The target is a bacterial DUF104 domain-containing protein.

Target sequence: MKLLLTIEDTFVINARGLVVVPAPRIQEVRGPGDLDVELHFPDGQRRKATLTLLFEFLFPAPAIRRWGCMFRSLAKADVPIGTEVWCEESALLSQPSPSDG

Starting binder sequence: GSSLAEAFLLGMVRKEGELRIFANPEHPFNKEEKEEAIRILKEFFEEHGIDFEEYEESIEEQLDEYVQ

Co-folded model of the target and the binder:
Amino acid sequence: MKLLLTIEDTFVINARGLVVVPAPRIQEVRGPGDLDVELHFPDGQRRKATLTLLFEFLFPAPAIRRWGCMFRSLAKADVPIGTEVWCEESALLSQPSPSDG
Amino acid sequence: GSSLAEAFLLGMVRKEGELRIFANPEHPFNKEEKEEAIRILKEFFEEHGIDFEEYEESIEEQLDEYVQ
């Protein structure tokens, strides 16, 4: 498994789910759609979950496009800041670039 | 029935001078779905007191990256 993102913030979208940031670039992971992930909590516990990769429209427009990332069935209290999101390497599209980004 | 509006537009976040809008396209868009998405986004902006014309060109450009 590979680290996909470390959660720095979360936003509740009423009746929809929990958006988490920062997200991977659209060239780094297959999407849109649902992705099976493993959450690694700051206390060391682990939990299986489904991360939904979404279109994100950002204003002002970013130079680098990223997915929107959401958990449809988790509440803000279920996902502490610092939680790591891990995925299978088969979900990844390319080797990580060492360039600025 | 099932409408693009119910499945597509999830919500928005405004923080620190940024506006983020999240949409759930369960599949890649076609041209007809793009046009419907624009109508849905316009109505959403109006409901939230946001001037759609300010963002319209950027929305179209960003949507074009998802259209087949």

Every structure and binding effect described here is a computational prediction, not a measurement.

## Two strands and a helix

What does L10P + L19I + R39E do to binding? It reduces predicted binding, so the starting design remains our reference, the best so far. There, binder L10 rests against target R16, L54 and M70, binder L19 pairs with target F59, and binder R39 has no steady partner. The mutant cannot be placed reliably. Proline may disrupt the first strand, but the mutations are not separated.

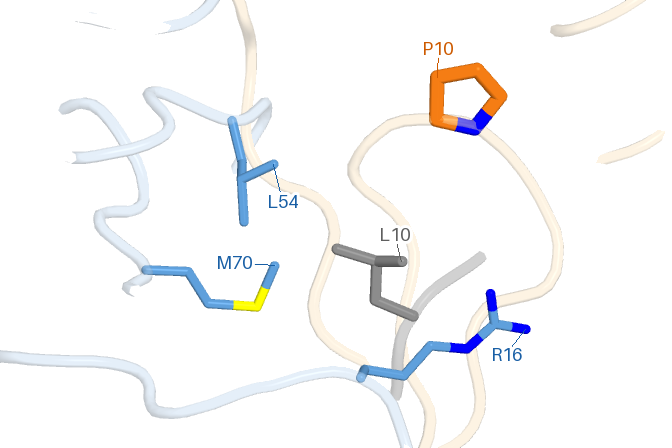
L10P overlaid on the reference pose by target R16, L54 and M70, with the old side chain gray, the new orange and target residues blue. These views use one predicted model apiece and draw its polar contacts as dashes; the description keeps to bonds found in a majority of the models.

## Position 59

What effect should we expect from I59V? Essentially none is predicted, and the reference stays. Valine, one carbon smaller, still reaches target F59 from the binder's third helix, and binder F45 now touches that ring too.

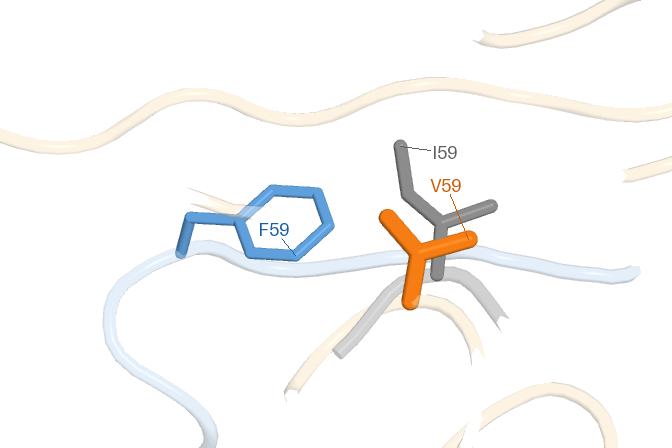
I59V beside target F59.

## Positions 10 and 25

Does L10P + P25E hold the target as well as the reference? No, it is predicted to hold less well, with an uncertain pose. Binder P25 normally lies in a loop against target P32 and F55, a nonpolar patch that probably disfavors glutamate. L10P could also account for the loss.

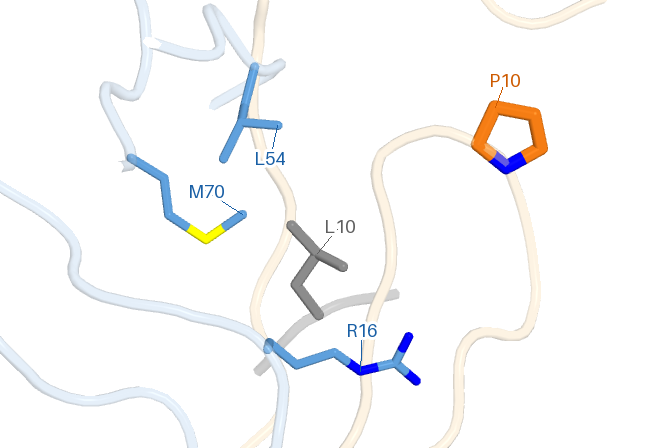
L10P overlaid on the reference pose near target R16, L54 and M70.

## Position 19

Is L19E a tighter or a looser binder? Looser, by prediction, and no dependable pose emerges. Binder L19, in the second strand, shares a backbone hydrogen bond with target F59 and lies against it. Burying a carboxylate there would plausibly cost hydration with little in return.

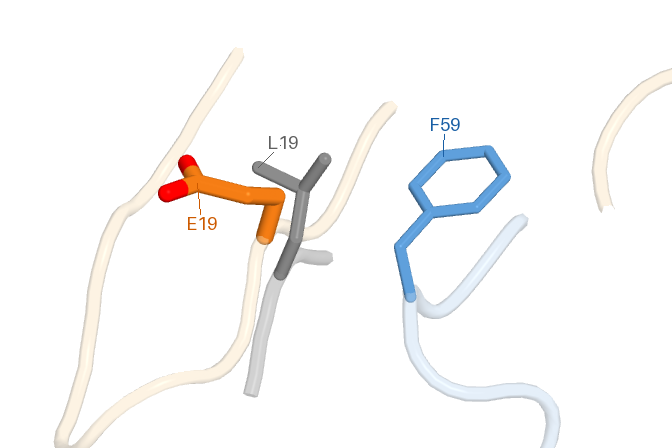
L19E beside target F59.

## Position 62

How does Q62E affect the favorability of binding? Computed favorability goes down. From the third helix, binder Q62 leans on target F57 and hydrogen-bonds to the backbone of target L58. Glutamate has a similar shape but lacks the amide's hydrogen-bond donor, a possible explanation that the unresolved pose cannot confirm.

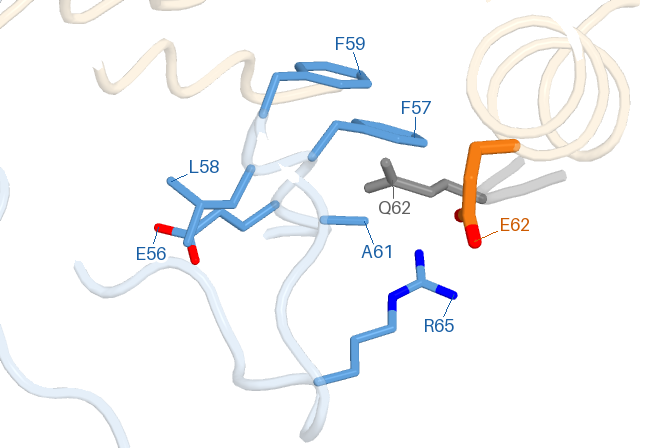
Q62E near target F57, L58 and R65.

## Positions 11 and 62

What is the consequence of G11Y + Q62F? Predicted binding is reduced, and the binder's placement is unclear. Binder G11 only grazes target I13, and tyrosine may crowd that spot. Phenylalanine at binder position 62 cannot offer a side-chain hydrogen bond to target L58. Either ring could be responsible.

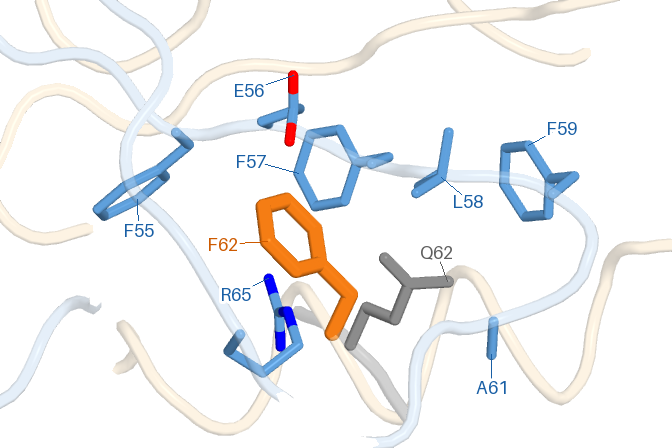
Q62F overlaid on the reference pose near target F57, L58 and F59.

## The second strand and its loop

What should we expect from L19I + P25A + P28L? Greatly enhanced predicted binding, and this mutant becomes the reference. Binder I19 preserves the backbone pairing and packing with target F59, while binder A25 still meets target P32 and F55. Binder L28 now reaches target P32, where proline had no steady contact.

Elsewhere, binder F8, R20 and F45 gain packing against target F55, E56 and F59, respectively. Broader nonpolar coverage probably helps, although no single mutation can take the credit.

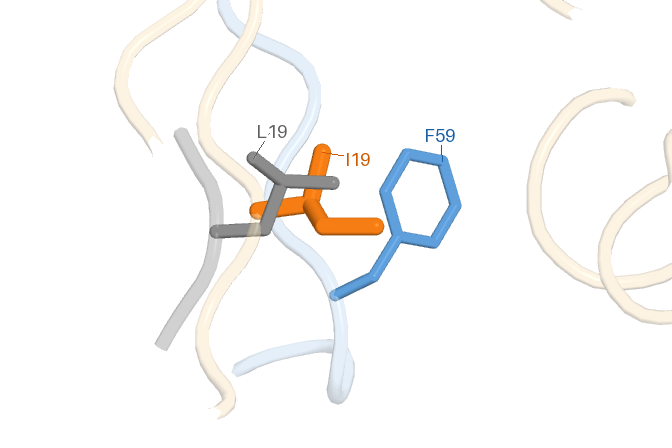
L19I beside target F59.

## Positions 22 and 62

Does F22A + Q62D hold on as well as before? No, its predicted hold is far weaker, with no trustworthy pose. Binder F22 spreads from the second strand across target I13, V19, L54, E56 and G68, a surface alanine could hardly cover. Aspartate at binder position 62 is shorter than glutamine and charged, so it may also forfeit the bond to target L58.

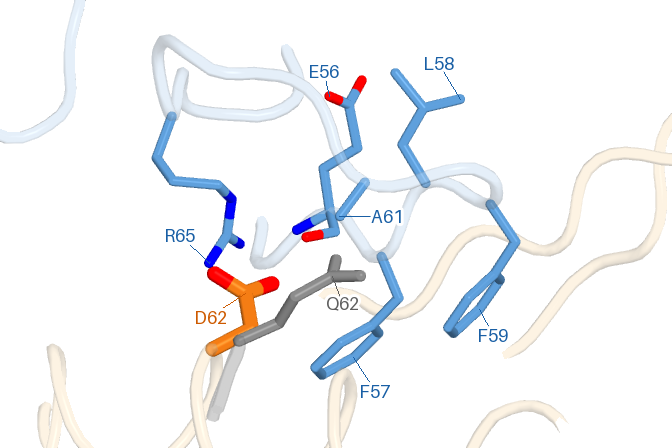
Q62D overlaid on the reference pose near target F57, L58 and R65.

## Position 21

Is I21K tighter or looser than the reference? It is predicted to be much looser, and its position on the target is uncertain. Binder I21 pairs backbone to backbone with target F57 and nestles against it. Lysine probably brings an unsatisfied charge into the middle of this strand pairing.

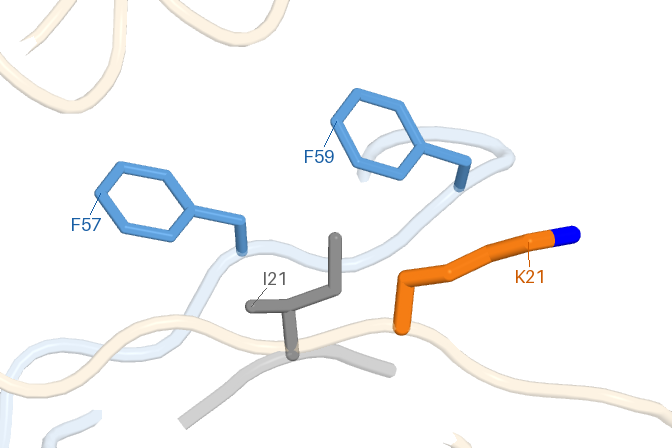
I21K overlaid on the reference pose beside target F57 and F59.

## Position 22

What happens to the favorability of binding with F22Y? Computed favorability goes up, and Y22 joins the reference. The ring keeps the same target neighbors, and tyrosine adds a hydrogen bond to target E56. That likely explains the gain, since the patch offers both nonpolar surface and an acceptor for the hydroxyl. Nearby, binder R20 shifts its packing from target E56 to F11, and binder E18 eases off target L58.

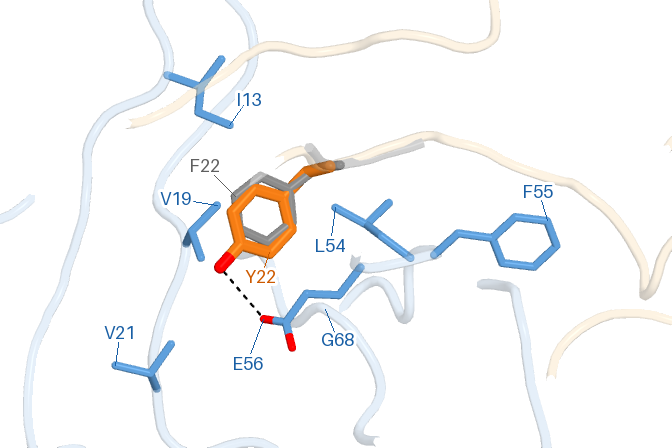
F22Y among target I13, V19, L54, E56 and G68.

## Positions 22 and 25

What does Y22F + A25P do to binding? It sharply reduces predicted binding. Binder F22 lacks the hydrogen bond to target E56 and loses target I13 and L54. Binder P25 still touches target P32 and F55 and adds L54, but binder F8 leaves target F55. The drop exceeds the earlier gain from tyrosine, suggesting that alanine also suits this loop better than rigid proline.

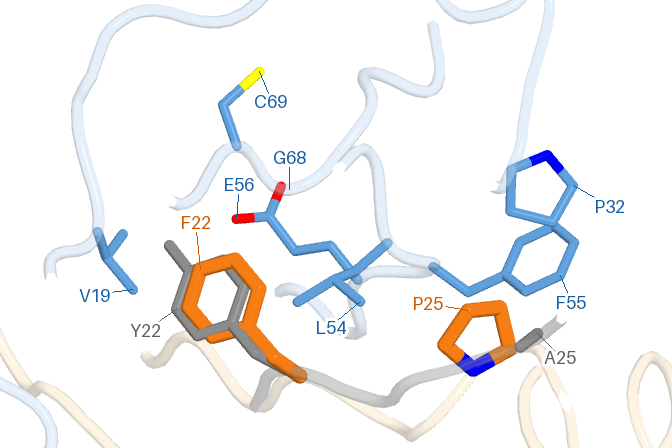
Y22F + A25P near target P32, L54, F55 and E56.

## Positions 10 and 62

What is the expected effect of L10F + Q62M? Binding is expected to diminish greatly. Binder F10 keeps target L54 and M70 but loses R16. Binder M62 lies against target F57 and F59 without bonding to the L58 backbone, so nonpolar contact may be a poor substitute there. Binder F8 and L28 also lose their packing, which leaves the cause open.

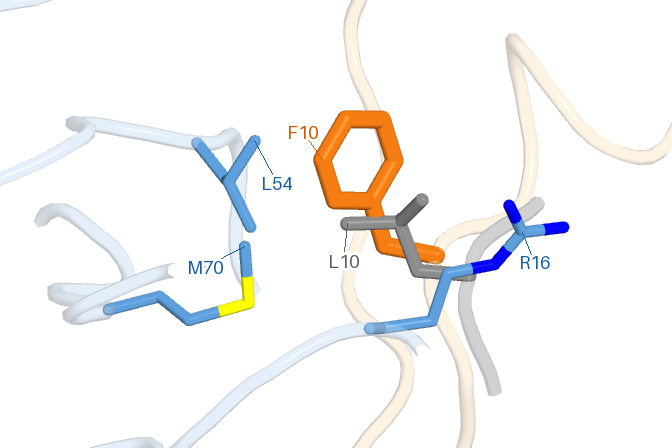
L10F near target R16, L54 and M70.

## Positions 10, 21 and 63

Does L10E + I21V + L63F keep its hold on the target? It is predicted to hold far less well. Binder E10 gives up target M70 but forms a salt bridge with target R72 and a backbone hydrogen bond to target R16. Binder V21 and F63 both remain on target F57. These local contacts hardly explain the drop, though binder F8 and L28 again leave target F55 and P32, which may matter.

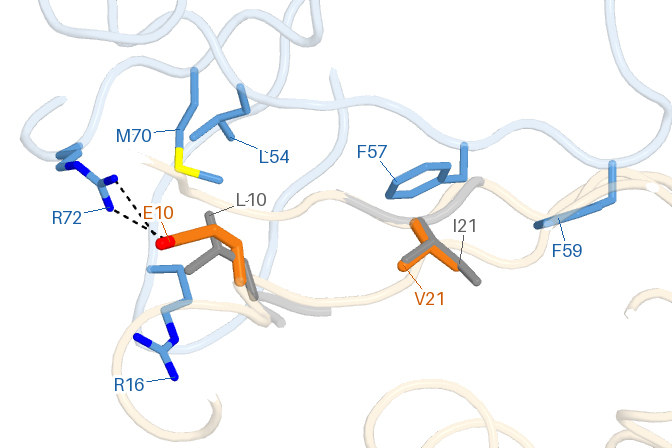
L10E + I21V near target R16, L54, F57 and R72.

## Positions 11 and 59

Is G11S + I59V tighter or looser? Tighter, as modelled, and both mutations enter the reference. Binder S11 settles against target I13, which glycine only brushed, and hydrogen-bonds to target R16. Binder V13 and K15 gain packing on target I13 and F11, respectively, even as binder L10 loses its own.

Binder V59 stays on target F59. Since I59V alone was neutral in the starting design, the small, polar serine is the likelier source of the gain.

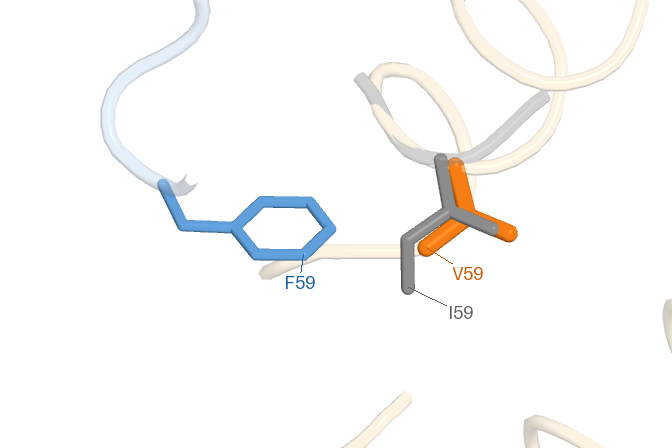
I59V next to target F59.

## Positions 11 and 28

How does S11D + L28E change the favorability of binding? Computed favorability falls steeply. Binder D11 keeps target I13 but swaps the bond with target R16 for one to the target's N14 backbone. Binder E28 loses target P32 and only skims F55, while binder A25 also leaves P32. A charged side chain seems poorly suited to that nonpolar patch, though either mutation may contribute.

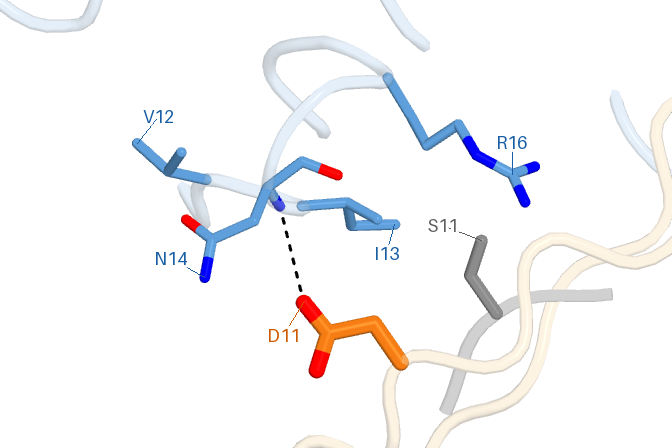
S11D near target I13, N14 and R16.

## Positions 22 and 25 with S11 and V59

What does Y22F + A25P do in the present reference? Predicted binding is greatly reduced again. This time binder F22 retains all the ring's packing, lacking only the hydrogen bond to target E56. Binder P25 loses target P32, and binder F8 once more leaves target F55. The repeat supports keeping tyrosine and alanine together.

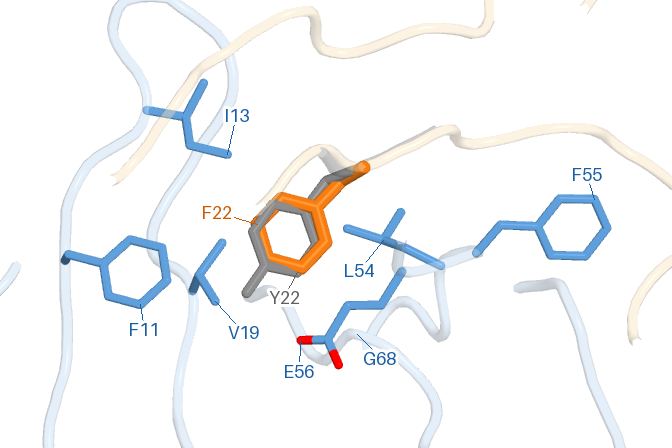
Y22F among target I13, V19, L54 and E56.

## The loop after the second strand

What should we expect of N24P + L28K + F29P? A large decrease in predicted binding. Binder P24 and P29 still touch target L54 and F55, respectively, but binder K28 merely brushes the area around target P32. Farther away, binder K15 loses its salt bridge to target D9 and its contact with target F11. The missing leucine, a loop constrained by prolines, or both could be responsible.

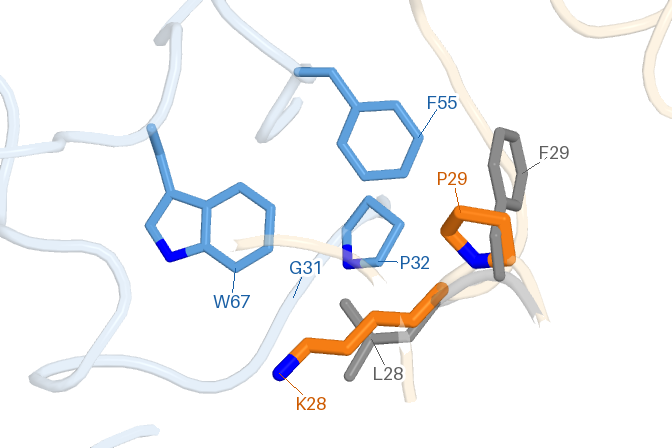
L28K + F29P near target G31, P32, F55 and W67.

## Positions 18 and 20

Does E18F + R20K hold on as well as the reference? No, its modelled hold is far weaker. Binder E18 was only lightly engaged, and phenylalanine finds no steady partner. Binder K20 loses arginine's salt bridge to target E56 and its packing on target L58, and binder Y22 loses its bond to E56 too. Positive charge alone may not replace arginine's reach and geometry.

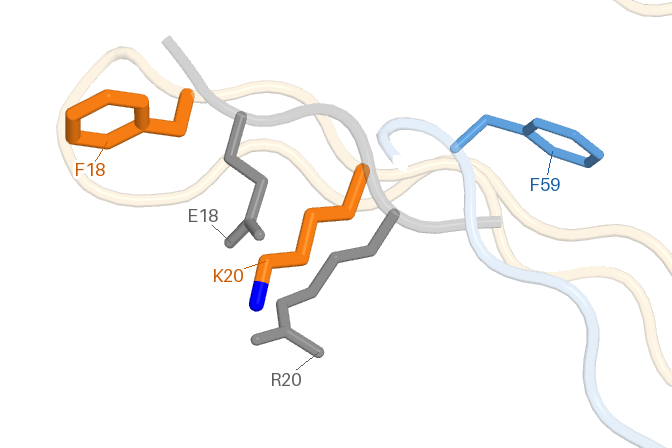
E18F + R20K near target F59, with the reference binder overlaid on the mutant's pose.

## What this target wants

The best design carries G11S + L19I + F22Y + P25A + P28L + I59V and is predicted to bind far better than the start, with a confidently modelled interface.

Final binder sequence: GSSLAEAFLLSMVRKEGEIRIYANAEHLFNKEEKEEAIRILKEFFEEHGIDFEEYEESVEEQLDEYVQ

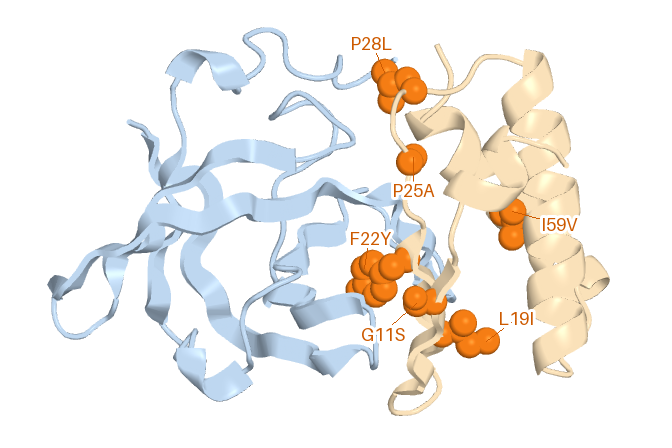
The final complex, with the target pale blue, the binder pale orange and side chains changed from the start as orange spheres.

The predictions favor a binder strand whose I19, I21 and A23 pair with the backbone of target F59, F57 and F55. Nonpolar binder side chains cover those same rings, including F8, F29, F45, V59, L63 and Y66. In the binder's loop, small A25 together with hydrophobic L28 suits target P32.

The favored polar contacts are specific: binder Y22 and R20 to target E56, binder S11 to target R16, binder K15 to target D9, and binder Q62 to the target's L58 backbone.

The predictions argue most directly against glutamate at binder positions 19 and 62 and lysine at 21. With less certainty, because the mutations come in combinations, they also discourage proline at binder positions 10 and 25, charge at 28, and replacing the ring at 22 or the arginine at 20.